# Editing a Minibinder Against Endoribonuclease YbeY

The target is endoribonuclease YbeY from Prochlorococcus marinus subsp. pastoris.

Target sequence: MYQKDLYDLQIDLVFKCNDFSNLSNHFINKSDNIIFESGFWEEVLLCWIKIILDEKDTSFPNFILYKKSFSLSLQIINDNEISSINQKWMNKSGSTDVLSFPIISDEDTTKDLNFIELGDLFISLETAFKQSLEFNHSIKKEMLWLASHGLLHLLGWEHNDDYELDNMLNFQEYLISKLD

Starting binder: MAKKKKPYLIIYRTPDGFLAEPVEAESLEDAFRKIRRLQSELTPEDIARFRAETGILGFALPITEEDLDPENLLEVIRRQLKKRFGESEEKLKN

Predicted complex (target, then binder):
Amino acid sequence: MYQKDLYDLQIDLVFKCNDFSNLSNHFINKSDNIIFESGFWEEVLLCWIKIILDEKDTSFPNFILYKKSFSLSLQIINDNEISSINQKWMNKSGSTDVLSFPIISDEDTTKDLNFIELGDLFISLETAFKQSLEFNHSIKKEMLWLASHGLLHLLGWEHNDDYELDNMLNFQEYLISKLD
Amino acid sequence: MAKKKKPYLIIYRTPDGFLAEPVEAESLEDAFRKIRRLQSELTPEDIARFRAETGILGFALPITEEDLDPENLLEVIRRQLKKRFGESEEKLKN
């Protein structure tokens, strides 16, 4: 039971979602519409960050493990927007499913404080929907996979080879399994 | 226990440059949260551009009542703009 500890941890989420009313007519399951609500993502991120802080996995930079307040943005955008950002600012072309913009910080601005700004996540709903069909799981599950992957990168998890990538993917599965 | 608001300076990016203004906030974290709310009005492209150019979208620091005098405030602003861009040479090219 982690509810007592939740009162000490704070998540400041800026959530934005483009208008997907045209695309939402193609959704098979209305129960997945929770992905468009900021409250859902606040609860998910609180759960995941609490697990990360409680377990103190050394895959994360040490200074992050002792923070009490985290701020970030999550934006669900269309393929055209994320592709333009990817090409223009990441010097890559083609579609992509998630982009993360971490703030590289050595604690200069918050070293005496218990809070940190993580940065920004952008997820393409259209690419996520296509991938959910390809992998035969719900759009909600796919969005959780993309968000967890982006979050770990914002927190400083890196994968430089196939072994480290496998470890990261296993940890994402673990985090998702704790949401129930 | 009621939290007392104190003066802070916030400095943040806009599409046209930087803005700097004094605000009253309950804490440094609250001052940063005010900046974060201003970021909710930026387009995804503006956010991506600002992150690529400077890494940060804004900065907050406590100030004194003496700093609220216009000449003192301008000097604080000038120092902070120089400090923040001089410390990130790879990301601060302007």
């Amino acid at each position: 039971m982690y509810q007592k500890d939740l009162y000490d941890l704070q998540i400041d989420l800026v959530f934005k979602c483009n208008d997907f009313s045209n695309l939402s007519n193609h959704f098979i399951n209305k129960s997945d519409n929770i992905i468009f609500e900021s409250g859902f993502w606040e609860e998910v991120l609180l759960c995941w960050i609490k697990i990360i802080l409680d377990e103190k996995d050394t895959s994360f930079p040490n200074f992050i493990l002792y923070k009490k307040s985290f701020s970030l943005s999550l934006q669900i955008i269309n393929d055209n927007e994320i592709s333009s950002i990817n090409q223009k600012w990441m010097n890559k072309s083609g579609s992509t499913d998630v982009l993360s913009f971490p703030i590289i910080s050595d604690e200069d601005t918050t070293k005496d404080l218990n809070f940190i700004e993580l940065g920004d996540l952008f997820i393409s709903l259209e690419t996520a929907f296509k991938q959910s069909l390809e992998f035969n799981h719900s759009i909600k599950k796919e969005m959780l996979w993309l968000a967890s992957h982006g979050l770990l990168h914002l927190l400083g998890w890196e994968h430089n080879d196939d072994y480290e990538l496998d470890n990261m993917l296993n940890f994402q599965e673990y985090l998702i399994s704790k949401l129930d | 226990m009621a939290k007392k608001k104190k003066p802070y300076l916030i400095i943040y990016r806009t599409p046209d440059g930087f803005l700097a203004e004094p605000v009253e906030a309950e804490s440094l974290e609250d001052a940063f949260r005010k900046i974060r709310r201003l970021q909710s009005e930026l387009t995804p492209e503006d956010i991506a551009r600002f992150r690529a150019e400077t890494g940060i979208l804004g900065f907050a620091l406590p100030i004194t009542e003496e700093d609220l005098d216009p000449e003192n405030l301008l000097e604080v602003i000038r120092r902070q703009l120089k400090k923040r861009f001089g410390e990130s040479e790879e990301k601060l090219k302007n």

Every structure and effect described here is computed rather than measured, and rests on how a predictive model assesses the interface.

## 1. Candidate A48G

The edit A48G, in the binder's second helix, is computed to be strongly unfavorable. In the parent, A48 nestles against target I85, W89 and F101; with glycine, the binder cannot be placed reliably. Losing the methyl group probably leaves a hydrophobic gap and loosens the helix. The starting design remains the parent.

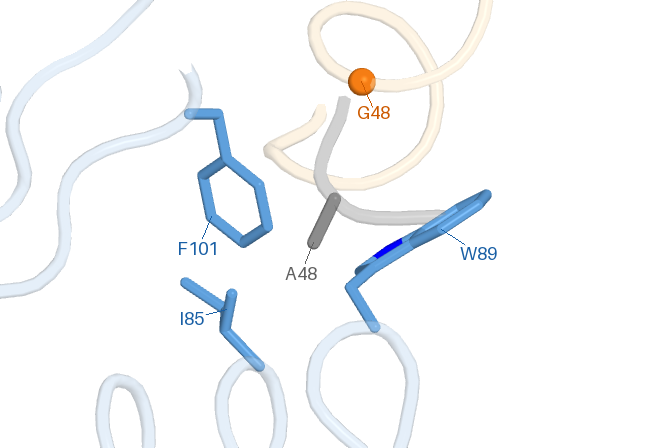
A48G beside target I85, W89 and F101, with the old side chain gray, the new residue orange and target residues blue. Only one of the repeated predictions is pictured each time, with dashes for its possible hydrogen bonds; the discussion ignores those that don't recur across predictions.

## 2. Candidate R36K

R36K, in the first helix, is predicted to destabilize the complex greatly. The arginine touches target V14 and L72 and hydrogen-bonds to the L72 backbone, whereas the lysine candidate has no dependable binding mode. Charge is conserved, so arginine's reach and broad guanidinium group seem to matter. R36 stays.

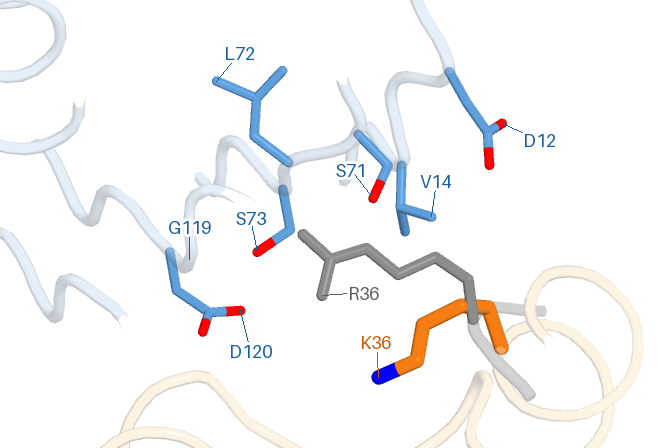
R36K overlaid on the parent's pose, near target D12, V14, L72 and D120.

## 3. Candidate E29T

The first-helix edit E29T is heavily disfavored by the calculation. E29 hydrogen-bonds to target S69 and lies against F115, and the docking becomes uncertain without it. Short, β-branched threonine may fail to reach these partners, and it suits a helix less well. The edit is dropped.

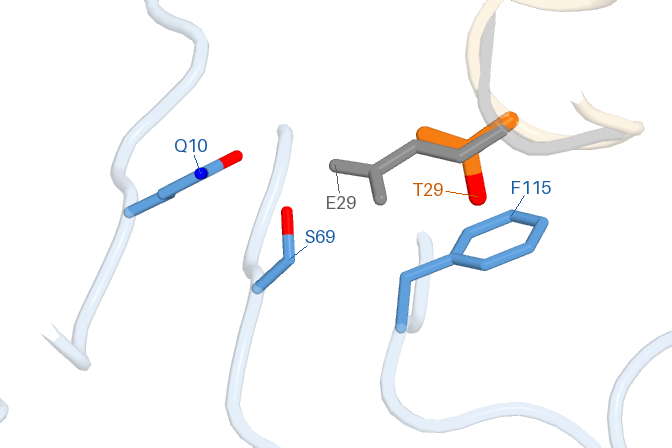
E29T overlaid on the parent's pose, with target Q10, S69 and F115.

## 4. Candidate E29W

At the same position, E29W is expected to help. Tryptophan trades the hydrogen bond with target S69 for one with Q10, and spreads over Q10, D12, S69, S71 and F115. Its indole plausibly suits this patch by covering more surface while still offering a hydrogen-bond donor. Elsewhere, binder R51 gains a salt bridge to target E117, and binder R36 loses contact with target L72. This candidate becomes the parent.

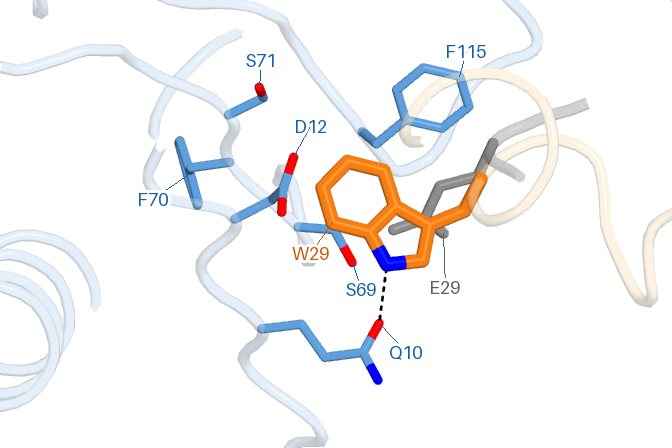
E29W among target Q10, D12, S69, S71 and F115.

## 5. Candidate W29Q, F32Y, P44A

Together, W29Q and F32Y in the first helix and P44A in the second are computed to be unfavorable. Q29 retreats to target S69 and F115, as with the original glutamate. Y32 keeps phenylalanine's contacts with target F115 and E117, while A44 retains target F122 and adds I77.

Binder R36, R37 and R51 lose salt bridges to target D120, D12 and E117, respectively, although binder R33 gains one to D12. Removing the indole is a plausible cause, but this candidate cannot separate the edits. None is kept.

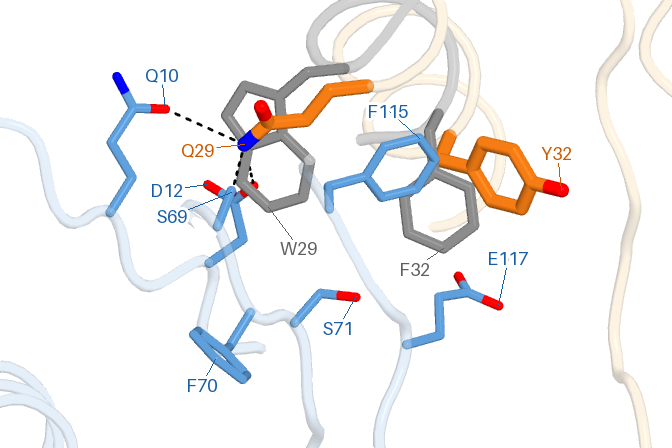
W29Q and F32Y near target Q10, S69, F115 and E117.

## 6. Candidate L28Y

L28Y, in the first helix, is expected to hurt badly. Leucine rests against target F115, while tyrosine leaves the binder without a reliable placement. The larger, polar-tipped ring may not fit this hydrophobic contact. The parent keeps L28.

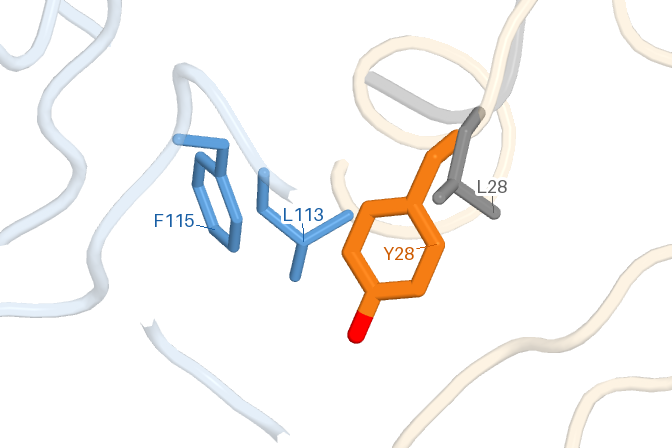
L28Y beside target L113 and F115.

## 7. Candidate R36A

For R36A, the prediction is a severely destabilized complex. In this parent, R36 contacts target V14 and forms salt bridges with E117 and D120. Alanine offers neither the reach nor the charge, and no convincing arrangement emerges. As with lysine, the result suggests a specific need for arginine, which is retained.

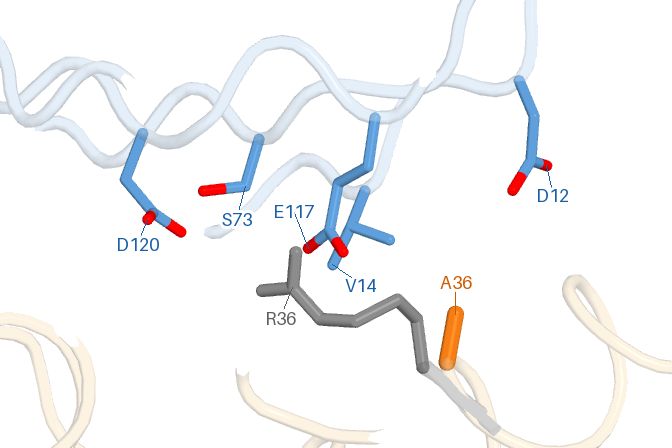
R36A superimposed on the parent's pose, with target V14, E117 and D120.

## 8. Candidate R37K

The neighboring edit R37K is strongly disfavored by the calculation. R37 forms a salt bridge with target D12. Lysine could do so in principle, yet the binder's position becomes uncertain, perhaps because the pairing depends on guanidinium geometry. The parent is unchanged.

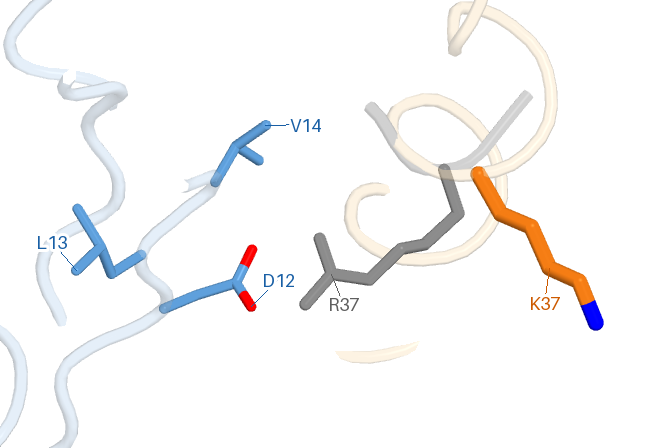
R37K superimposed on the parent's pose, along target D12, L13 and V14.

## 9. Candidate R33K

R33K, one helical turn earlier, is predicted to stabilize the complex. Both side chains lie against target D12, so the local contacts do not explain the gain. Binder W29 newly touches target F70, which may reflect a better fit nearby. Thus the same substitution can have opposite effects at different positions. K33 is carried forward alongside W29.

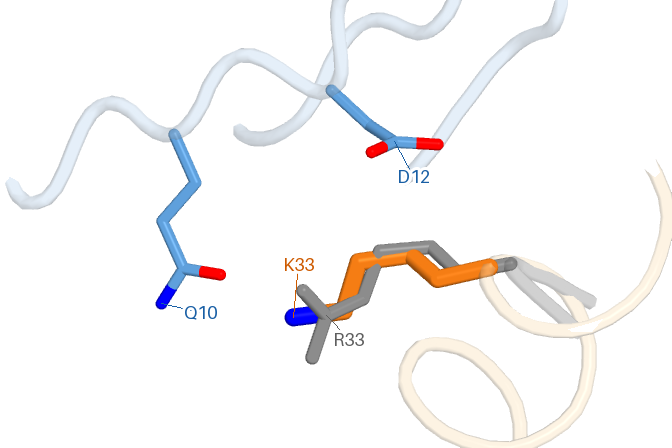
R33K next to target Q10 and D12.

## 10. Candidate F32Y

On its own, F32Y is computed to be unfavorable. Either ring contacts target F115 and E117, but binder W29 loses its packing against target Q10, and binder R51 loses its salt bridge to target E117. The added hydroxyl may disturb its neighbors in this parent. The edit is set aside.

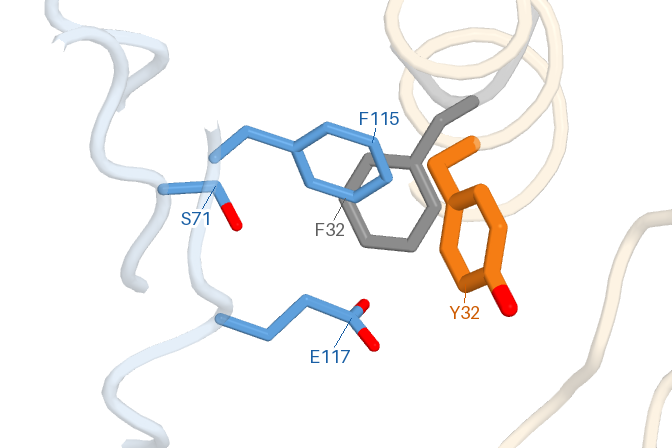
F32Y with target S71, F115 and E117.

## 11. Candidate R36H, E45N, R51E

Combining R36H with the second-helix edits E45N and R51E is expected to hurt greatly. In the parent, R36 pairs with target D120, E45 with target K88, and R51 with target E117 and D120. The candidate cannot be docked with confidence.

The edits remove complementary charges, and R51E puts a carboxylate near two target acids, where repulsion is likely. Blame cannot be assigned to any one edit, and all are discarded.

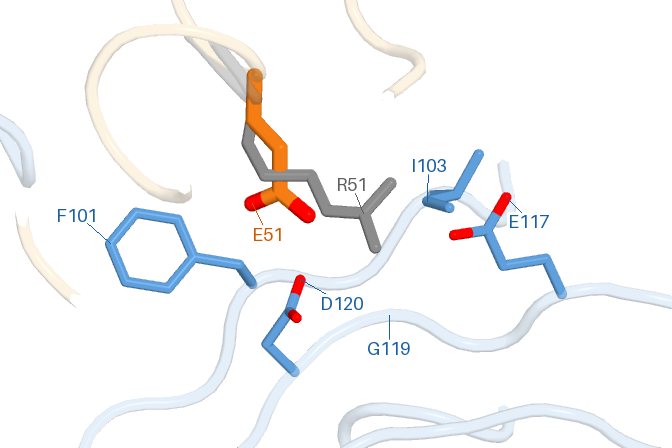
R51E laid over the parent's pose, near target F101, I103, E117 and D120.

## 12. Candidate F32M, K33Y, R49Y

The set F32M, K33Y and R49Y is predicted to destabilize the complex sharply. The parent's F32 meets target F115 and E117, K33 meets target D12, and R49, in the second helix, leans on target W89. No trustworthy arrangement remains after the edits. Losing a ring at 32 or exchanging flexible cations for bulky tyrosines could each contribute. The parent stands.

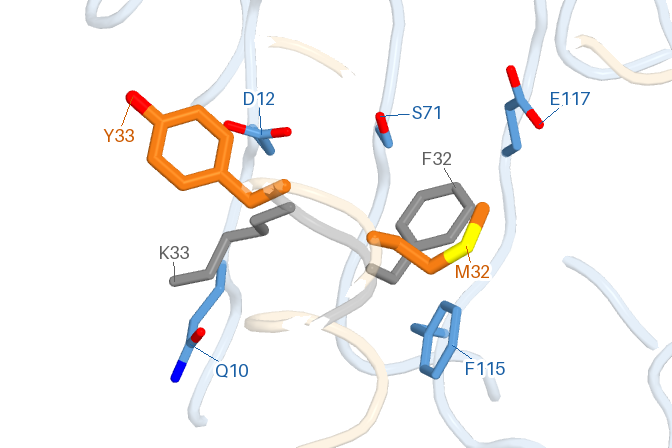
K33Y and F32M laid over the parent's pose, near target D12, F115 and E117.

## 13. Candidate F32Y, S40L, E45D

Combining F32Y with S40L and E45D is favored by the calculation. L40, in the first helix, preserves serine's backbone hydrogen bond to target K16 and adds a hydrophobic contact with V14. The shorter D45 keeps the salt bridge to target K88 and the hydrogen bond to W89, though it no longer lies against that ring. Y32 still meets target F115 and E117.

Binder R36 shifts from target V14 and D120 to touch S71 and form a salt bridge with D12, while binder W29 loses packing against target Q10. Since F32Y alone is unfavorable, S40L, E45D or an interplay among the edits presumably supplies the gain. All three enter the parent.

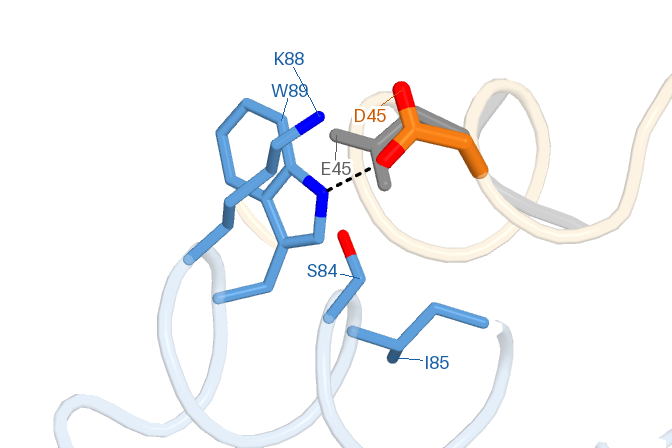
E45D beside target S84, I85, K88 and W89.

## 14. Candidate I47T

I47T, in the second helix, is computed to be roughly neutral. Isoleucine touches target D120 and F122, and threonine keeps only F122, suggesting that the D120 contact contributes little. The parent retains I47.

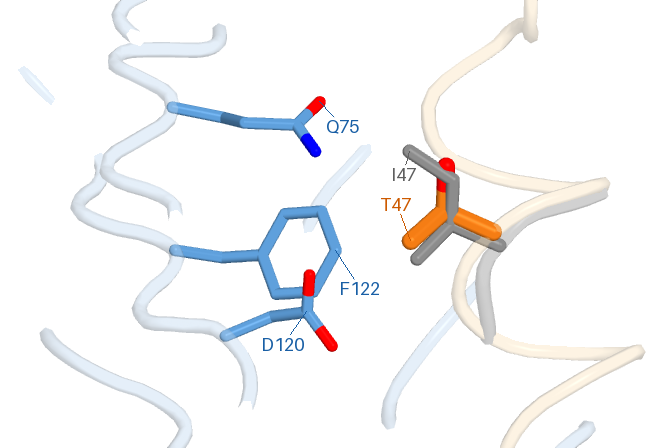
I47T near target Q75, D120 and F122.

## 15. Candidate P44A

P44A alone is expected neither to help nor to hurt. Alanine contacts target F122 as proline does, so the ring appears dispensable. This hints that the other edits account for candidate 5, although the parent differs. P44 stays.

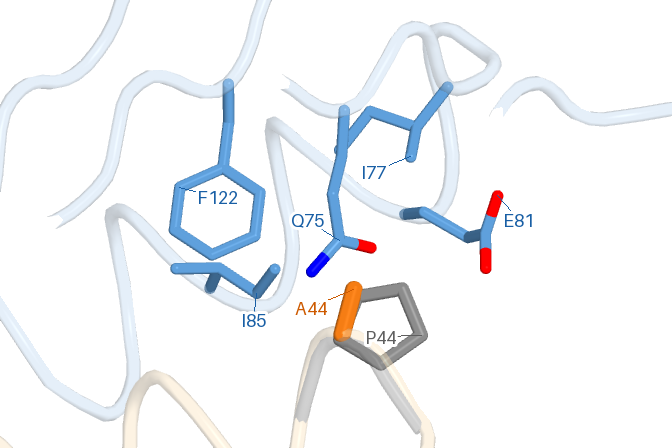
P44A among target I77, E81, I85 and F122.

## 16. Candidate I56E

The loop edit I56E leaves predicted stability about the same. Neither residue makes a consistent target contact, which probably explains the tolerance. Binder R36 gains a hydrogen bond to target S71 without evident benefit, and the edit is not adopted.

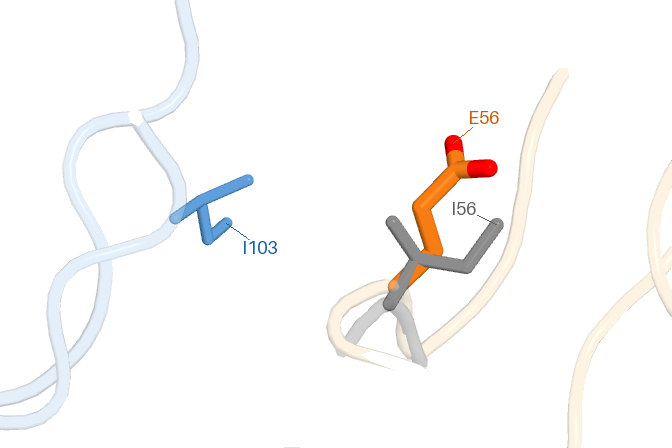
I56E shown with target I103.

## The resulting design

Candidate 13 is the best overall and is computed to be far more favorable than the start. It carries E29W, F32Y, R33K, S40L and E45D.

Final binder: MAKKKKPYLIIYRTPDGFLAEPVEAESLWDAYKKIRRLQLELTPDDIARFRAETGILGFALPITEEDLDPENLLEVIRRQLKKRFGESEEKLKN

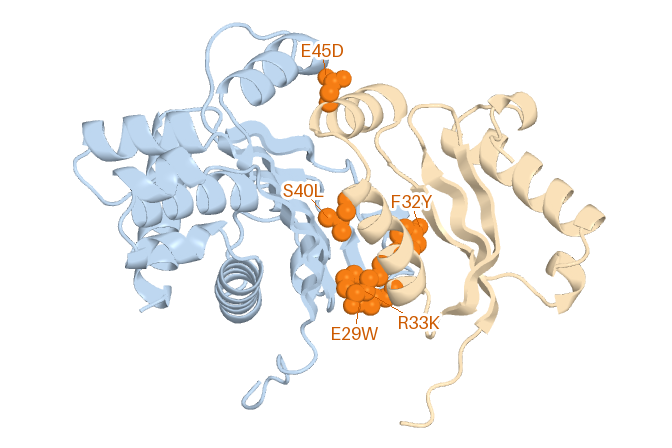
The final complex, with the target pale blue, the binder pale orange and side chains that differ from the start as orange spheres.

## What this target wants from a binder

On the first helix, the predictions favor leucine at 28, tryptophan at 29 and an aromatic ring at 32, all gathered around target F115. Tyrosine at 32 is favored only in company with L40 and D45. Near target D12, they prefer arginine at 36 and 37 but lysine at 33. The binder backbone at 40 and 42 hydrogen-bonds to target K16.

On the second helix, they favor alanine at 48 against target I85, W89 and F101. An acid at 45 facing target K88 and arginine at 51 facing target D120 also appear useful, though that evidence comes from combined edits. Binder positions 44, 47 and 56 tolerate the substitutions tried.

The predictions argue against tyrosine at 28, threonine at 29, glycine at 48, and replacing R36 or R37, even with lysine.